The target is steroid delta-isomerase from Nocardioides, an enzyme that shifts a double bond in steroids. The site spans helix, strand and loop, and combines aromatic and aliphatic side chains with a polar turn.

Target sequence: MGASRETILETIQKYVDLVATGSSADVVALYADGATLEDPVGSDVLTTREQIASFYGTLDGLEQSGRLLFARVAGNEAAFSFELATKAGDQTFTLAPIDVMTFDDDGRITSMRAFWSGEDMAVS

The binder is an antibody Fv, which starts as: VH: EVQLLESGGGLVQPGGSLRLSCAASGFSFKFALMAWVRQAPGKGLEWVSRINAVADIIHYADSVKGRFTISRDNSKNTLYLQMNSLRAEDTAVYYCAGIVPYYNDYGQLIIPEAFNHWGQGTLVTVSS VL: DIQMTQSPSSLSASVGDRVTITCRASQSVKNKLAWYQQKPGKAPKLLIYKATNLHTGVPSRFSGSGSGTEFSLTISGLQPDDFATYYCQQVYSDSWTFGQGTKVEIK

Modelled complex:
């Protein structure tokens, strides 16, 4: 009848962990077949598993850390934010997007929209 | 469009000083790692100095340490190189260069870890 | 400082040739290596970053390979626009040293 709140929260935490320090293949495995990705909102919506895999593949080999800041679950949908820090040479780029996801009955992601722009990025 | 425009080059005697400027436009300068790279006439590229976006990590080539100072003013989108105690071997075209983040076709932010933008260069000649 | 040694220093080639330029680091720079193209009187242009990644807008006939201490830039199907000088640069250490350059000339 739909994924439980607990399953959705577990998927969100797993997504944050995998984006930061896991493999792109493991992130893509959280997505249902036919899922969509818009990151950031206003960019091209990715509609195939190949496109989604290419998107997350750009994260492979990056030196990152992440932590979940908050999450809210309503039915089969959730909104959450996490802080992602990426090291590039002498610089660290930090972003805390707000992500909105929908889920299928097995807790797989059926759509993802990430709210952020360049104005939200910090560098240190 | 991204532009880097160097100025301040010219003829100077050995032991003299010059200050180079690089005016940046068309990108968020405050996110860019910036550098000076020089090229003596007929010679290859030589990295001179680099400064990270927040100006708290700075490195110099051994050949210029103690004589050159890199700085930036993020409010004016400008990179500087103060060159003191100039020597004949400092004669070169000086390029302003940057590692400038950009967005790929998927809207994802890319930081290339390489100088993806360069100015036209300004000539510094150190000669008596 | 990490010394970067390019080979050859120059080469002559014809349009359509496959050319390979090598770059050797005096110690490992992992994948932190860039390739640049420079034409006389012009600023360098970025071709490859992190050893193998093609910079946006660079033709697909350019490719980069290698890691650690040995790297190559390959041009498959040389074009008239490709006659230039090529530089590698490591961006691993504190000092971001360049190779001495490789001039690719028309035969």
């Amino acid at each position: 009848m739909g994924a439980s709140r607990e399953t959705i929260l577990e998927t969100i935490q797993k997504y944050v962990d995998l984006v930061a320090t896991g493999s792109s293949a493991d992130v893509v495995a959280l997505y249902a077949d036919g899922a969509t990705l818009e990151d950031p909102v206003g960019s091209d919506v990715l509609t195939t598993r190949e496109q989604i895999a290419s998107f997350y593949g750009t994260l492979d080999g990056l030196e990152q850390s992440g932590r979940l800041l908050f999450a809210r679950v309503a039915g089969n949908e959730a909104a959450f934010s996490f802080e992602l820090a990426t090291k590039a040479g002498d610089q660290t780029f930090t972003l805390a997007p707000i992500d909105v996801m929908t889920f299928d009955d097995d807790g797989r992601i059926t759509s993802m929209r990430a709210f952020w722009s360049g104005e939200d990025m910090a560098v240190s | 469009e991204v532009q880097l425009l160097e100025s301040g080059g010219g003829l100077v005697q050995p032991g003299g000083s010059l200050r180079l400027s690089c005016a940046a436009s068309g990108f968020s300068f405050k996110f860019a790692l910036m550098a000076w790279v020089r090229q003596a006439p007929g010679k290859g590229l030589e990295w001179v100095s680099r400064i990270n976006a927040v100006a708290d990590i700075i490195h110099y080539a051994d050949s210029v340490k103690g004589r050159f100072t890199i700085s930036r003013d993020n409010s004016k989108n400008t990179l500087y190189l103060q060159m003191n105690s100039l020597r004949a071997e400092d004669t070169a075209v000086y390029y302003c260069a940057g590692i400038v983040p950009y967005y790929n076709d998927y809207g994802q932010l890319i930081i290339p870890e390489a100088f993806n933008h360069w100015g036209q260069g300004t000539l510094v000649t150190v000669s008596s | 400082d990490i010394q970067m040694t390019q080979s050859p220093s120059s080469l002559s080639a014809s349009v359509g040739d496959r050319v390979t330029i090598t770059c050797r680091a005096s110690q490992s720079v992992k994948n932190k290596l860039a390739w640049y193209q420079q034409k006389p009187g012009k600023a360098p242009k970025l071709l490859i970053y992190k050893a193998t990644n093609l910079h946006t807008g660079v033709p697909s006939r350019f490719s980069g390979s290698g890691s650690g201490t040995e790297f190559s830039l390959t041009i498959s199907g040389l074009q008239p626009d490709d006659f230039a000088t090529y530089y590698c640069q490591q961006v691993y250490s504190d000092s971001w040293t360049f190779g001495q350059g490789t001039k690719v000339e028309i035969k």

Binder residues carry the prefix H: for the heavy chain or L: for the light chain, and target residues have no prefix. Numbering runs sequentially along each chain and follows no antibody scheme. Every structure and every effect on binding described here comes from computation, with no experiment behind it.

In the starting design, CDR-H3 reaches from the target helix bearing S54, F55 and T58 across to W116, M121 and F93. H:F31 of CDR-H1 lies against F93 and the stretch from M121 to V123. CDR-H2 meets the polar turn, where H:R50 forms a salt bridge with D90 and the backbone of H:A53 hydrogen-bonds to Q91.

With H:Q108R, in CDR-H3, the first variant is predicted to bind the target more avidly than the starting design. The glutamine rests against F55 and T58, hydrogen-bonding to T58 and to the backbone of F55. Arginine gives up the backbone bond, keeps the other contacts and extends to L59. Its longer chain plausibly covers more of the helix while still offering T58 a polar partner. This variant becomes the working design.

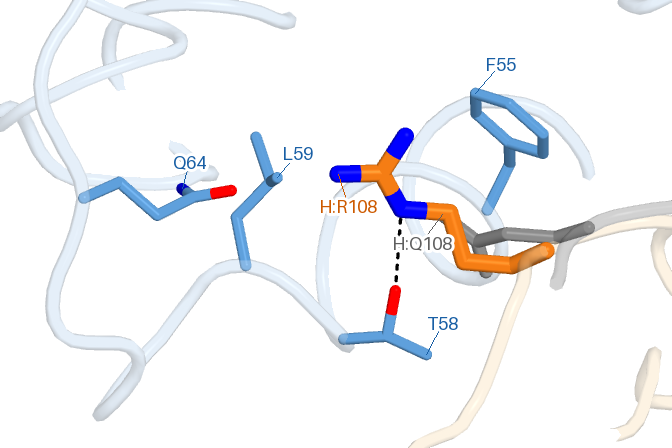
H:Q108R beside F55, T58 and L59, with the old side chain in gray, the new one in orange and target residues in blue. Only one of the repeated predictions is pictured each time, with dashes for its possible hydrogen bonds; the discussion ignores those that don't recur across predictions.

Once H:P101L and H:Y106L are introduced together in CDR-H3, the modelled interaction strengthens. Proline at H:101 touches only F93, whereas leucine spans F93 and M121. Leucine at H:106 keeps the tyrosine's contacts with L46, S54 and F55 but lets go of Q51. Nearby, H:L109 gains W116, H:I111 trades A88 for T86, and H:E113 loses its hydrogen bond to the G89 backbone. Fuller nonpolar packing around F93 and M121 is a reasonable explanation, though this variant alone cannot divide the credit. Both edits are carried forward.

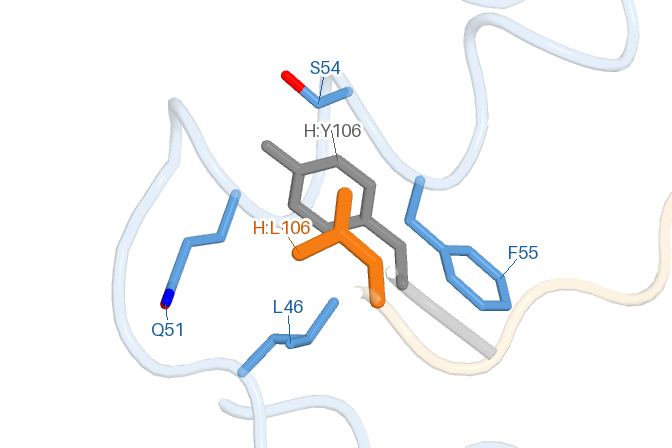
H:Y106L with L46, Q51, S54 and F55 of the target.

For H:N52T, in CDR-H2, the computed call is about unchanged binding relative to the working design. The asparagine lies against Q91 and, in this comparison, hydrogen-bonds to the backbone of D90. Threonine retains only the Q91 contact. The bond comes and goes between models even with asparagine present, so it probably contributes little. H:N52 stays.

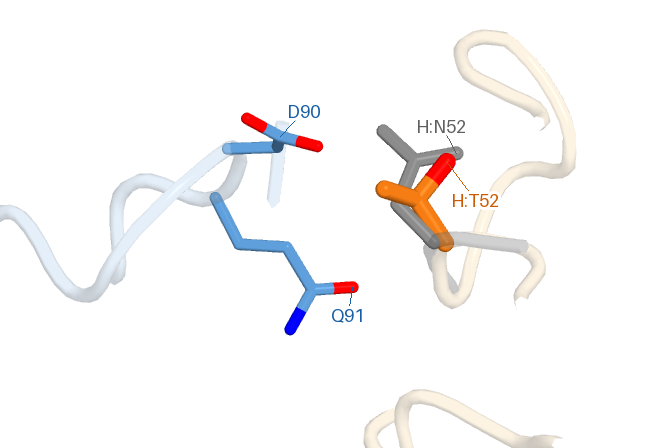
H:N52T next to target residues D90 and Q91.

H:Y103F in CDR-H3 gives what is expected to be a better binder than the working design. Tyrosine contacts W116, and phenylalanine contacts both W116 and P40. Removing the hydroxyl may let the ring settle more comfortably against these largely nonpolar residues. The edit joins the working design.

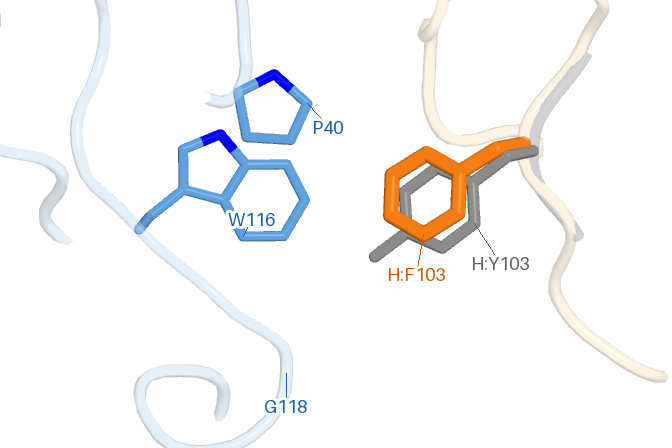
H:Y103F among target residues P40, W116 and G118.

With H:F103H at the same position, the prediction is that the binder may well hold the target just as before. Histidine meets P40 and W116 as phenylalanine does. A flat ring that fits therefore seems to matter more here than hydrophobicity alone, since the more polar imidazole serves about equally well. The working design keeps H:F103.

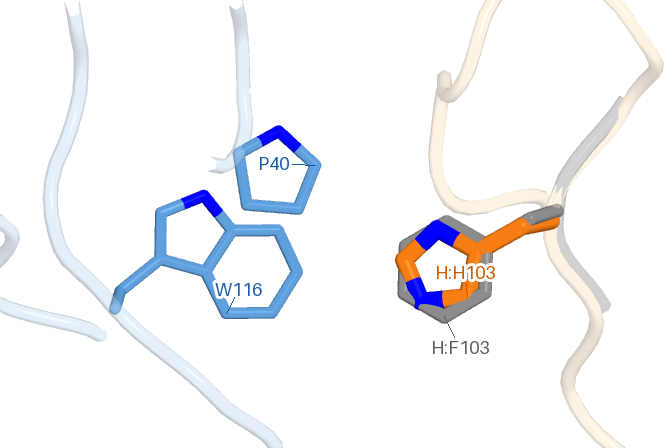
H:F103H alongside P40 and W116 of the target.

Once H:H59Q is made in CDR-H2, the predicted interaction persists essentially unaltered. The histidine only grazes D90, and glutamine makes no lasting contact with the target. There is apparently little to lose at this fringe of the interface, and the edit is not kept.

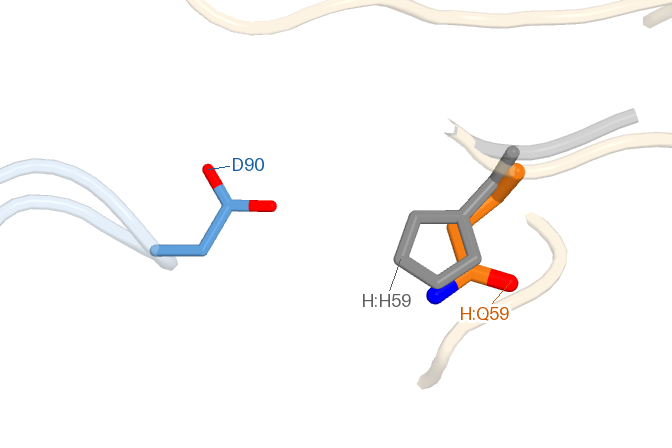
H:H59Q and target residue D90.

The call on H:K30R, in CDR-H1, is that modelled binding stays level with the working design. Lysine brushes V123, while arginine hydrogen-bonds to the backbone of G118. A hydrogen bond at the edge of an interface often just replaces one to water, which may be why this one brings no clear gain. H:K30 remains.

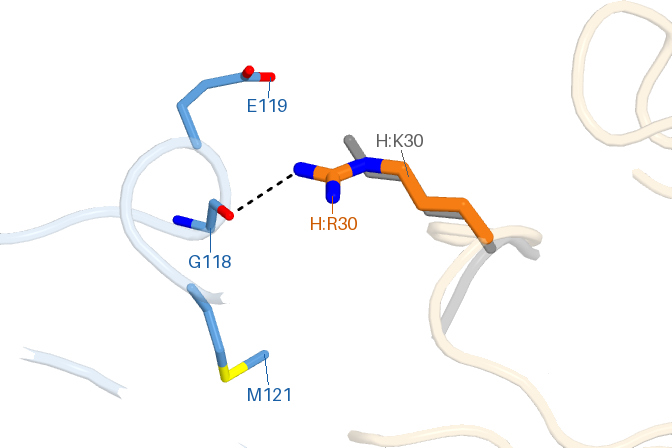
H:K30R near target residues G118, E119 and M121.

H:L106Y, which restores the original CDR-H3 tyrosine, is predicted to be on par with the working design. Both side chains lie against S54 and F55, with leucine also reaching L46 and tyrosine Q51. H:I111 regains A88 as well. Because the reversal makes so little difference, the earlier paired gain probably owes more to H:P101L, although H:103 has changed in the meantime. H:L106 is retained.

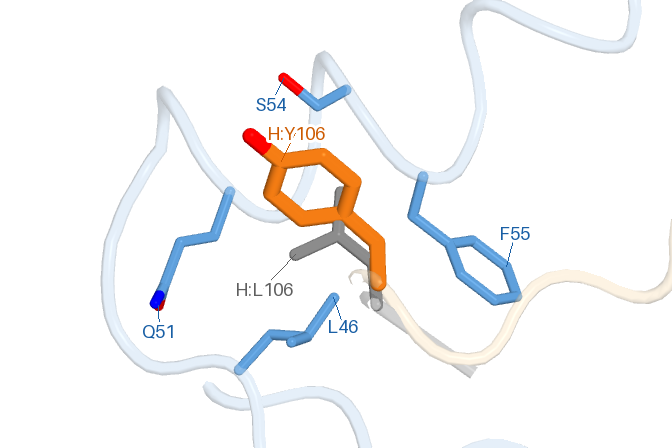
H:L106Y shown with target residues L46, Q51, S54 and F55.

With H:F31L in CDR-H1 and H:F103V in CDR-H3, the binder is expected to bind the target less avidly. Leucine at H:31 still meets M121 and V123 but loses the phenylalanine's contacts with F93 and A122. Valine at H:103 gives up P40 and W116 and finds no stable partner, and H:I110 loses a contact with T58. Both replacements seem too small to cover the surfaces that the rings occupy, though their separate costs are unknown. The working design keeps both phenylalanines.

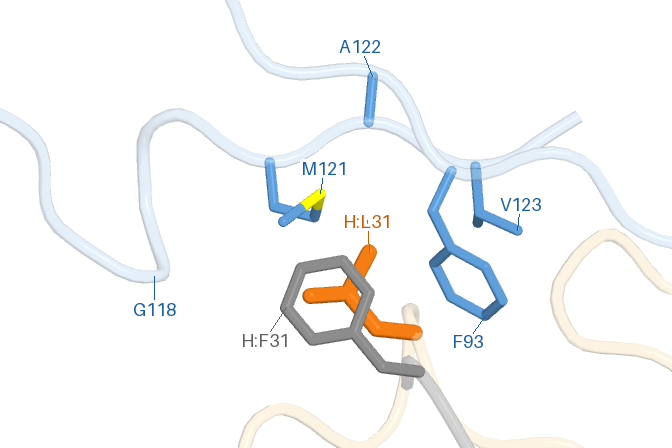
H:F31L with target residues F93, M121, A122 and V123.

Once H:G107S in CDR-H3 and L:K50R in CDR-L2 are introduced, the computed interaction stays much as it was. The glycine skims D39, P40, S43 and F55, and serine adds only a similarly faint touch on D44. On the light chain, arginine rests against L62, which lysine scarcely reaches. Elsewhere, hydrogen bonds appear from the H:F31 backbone to Q91 and from H:N52 to the D90 backbone, H:L33 meets D90, and H:F103 loses P40. The added contacts bring no evident net benefit, and neither edit is kept.

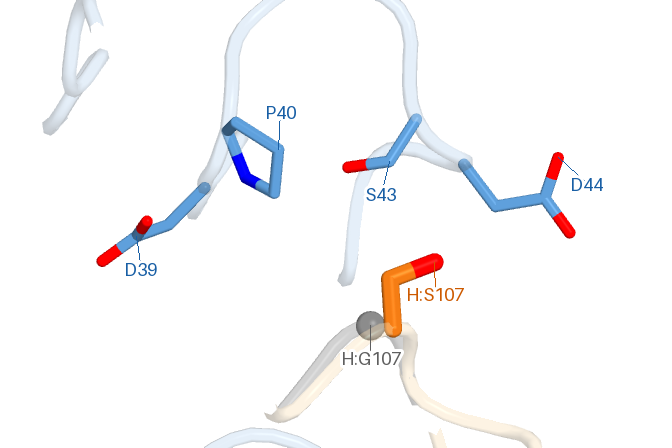
H:G107S near target residues D39, P40, S43 and D44.

For H:L109A, in CDR-H3, the call is greatly weakened predicted binding relative to the working design. Leucine lies against both W116 and M121, whereas alanine holds no steady contact. Its neighbours shift too: H:L101 loses F93, H:F103 loses P40, and H:I111 moves from T86 to A88, while H:E113 recovers its bond to the G89 backbone. The leucine appears both to fill the nonpolar centre of the interface and to brace the loop around it. H:L109 stays.

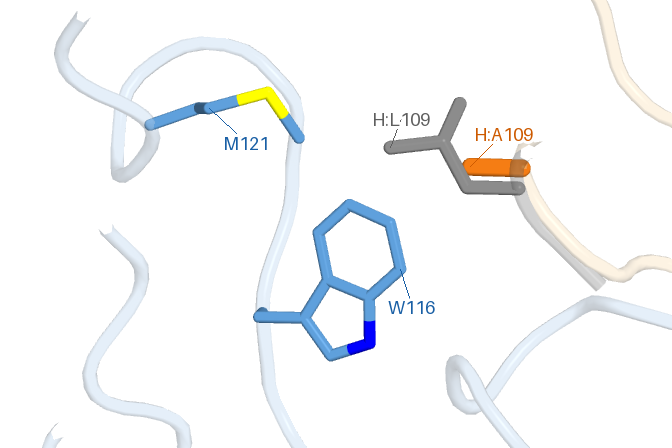
H:L109A beside W116 and M121 of the target.

H:N52W in CDR-H2 gives what is predicted to be a far poorer binder than the working design. Asparagine sits against Q91, but with tryptophan the binder cannot be placed reliably on the target, so there are no new contacts to interpret. Since threonine is tolerated here, a likely inference is that the large indole has no room beside the turn. The edit is dropped.

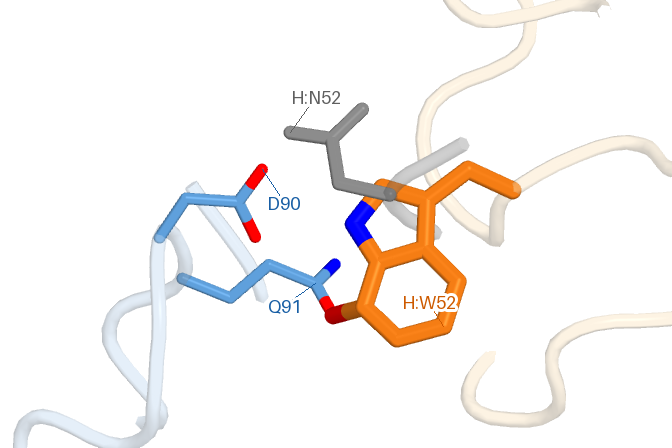
H:N52W and target residues D90 and Q91.

With H:A53N in CDR-H2 and H:F103W in CDR-H3, the modelled binder holds the target much less avidly. Alanine at H:53 touches V123 and bonds to Q91 through its backbone. Asparagine lies against both and hydrogen-bonds to Q91 and the V123 backbone. Tryptophan at H:103 keeps P40 and W116. The backbones of H:F31 and H:L33 gain bonds to Q91 and H:L33 meets D90, but H:F31 comes away from F93, M121 and A122. The new polar contacts apparently fail to repay that lost packing. Neither edit can be blamed alone, and neither is kept.

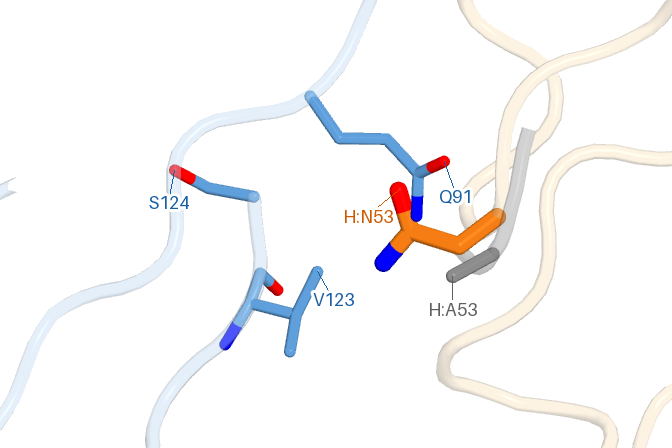
H:A53N among target residues Q91, V123 and S124.

Once H:N52Y in CDR-H2 and H:I111Y in CDR-H3 are introduced, the predicted interaction weakens sharply. In the working design H:N52 touches Q91 and H:I111 rests on T86 and F93, but the variant's placement is too uncertain to assign contacts to either tyrosine. Crowding at H:52 would agree with the tryptophan result, although the edit at H:111 may also contribute. The working design is unchanged.

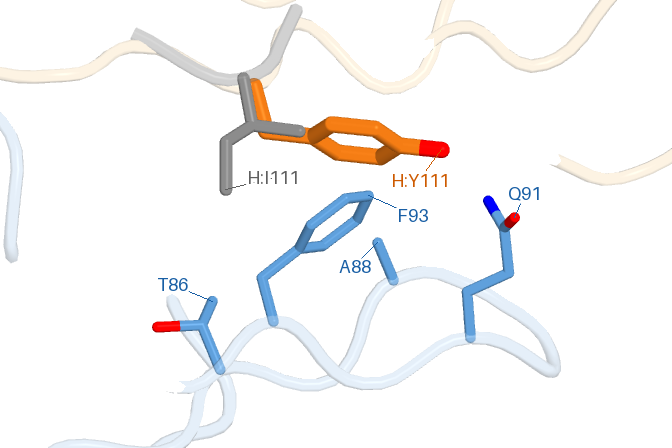
H:I111Y with target residues T86, A88, Q91 and F93.

The best design overall carries H:P101L, H:Y103F, H:Y106L and H:Q108R, all in CDR-H3. It is predicted to bind far better than the starting design, and its interface is modelled with confidence.

Final sequence: VH: EVQLLESGGGLVQPGGSLRLSCAASGFSFKFALMAWVRQAPGKGLEWVSRINAVADIIHYADSVKGRFTISRDNSKNTLYLQMNSLRAEDTAVYYCAGIVLYFNDLGRLIIPEAFNHWGQGTLVTVSS VL: DIQMTQSPSSLSASVGDRVTITCRASQSVKNKLAWYQQKPGKAPKLLIYKATNLHTGVPSRFSGSGSGTEFSLTISGLQPDDFATYYCQQVYSDSWTFGQGTKVEIK

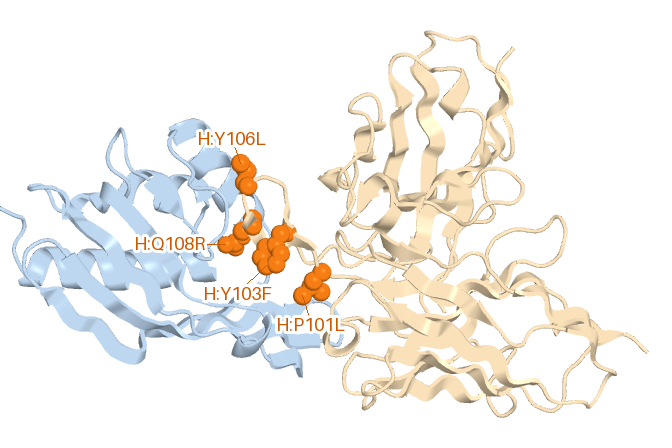
The whole final complex, with the target in pale blue, the binder in pale orange and the side chains that differ from the start as orange spheres.

The predictions favor a binder that covers the target's nonpolar surface at F93, W116 and M121 with well-fitted side chains. Leucine at H:109 has the clearest individual support, and it works alongside leucine at H:101, phenylalanine at H:31 and isoleucine at H:111. At H:103, a compact ring against P40 and W116 is preferred, with phenylalanine ahead of tyrosine and histidine about level with phenylalanine. Along the helix, arginine at H:108 suits F55 and T58, while H:106 accepts leucine or tyrosine. At the polar turn, the best design keeps the H:R50 salt bridge to D90 and the H:A53 backbone bond to Q91, and H:52 calls for a small side chain such as asparagine or threonine.

The same predictions argue against trimming H:L109 to alanine, shrinking both interface phenylalanines, placing a bulky aromatic at H:52, or gaining hydrogen bonds at the expense of H:F31 packing. The edits tried at the rim, at H:30, H:59, H:107 and L:50, leave predicted binding about where it was.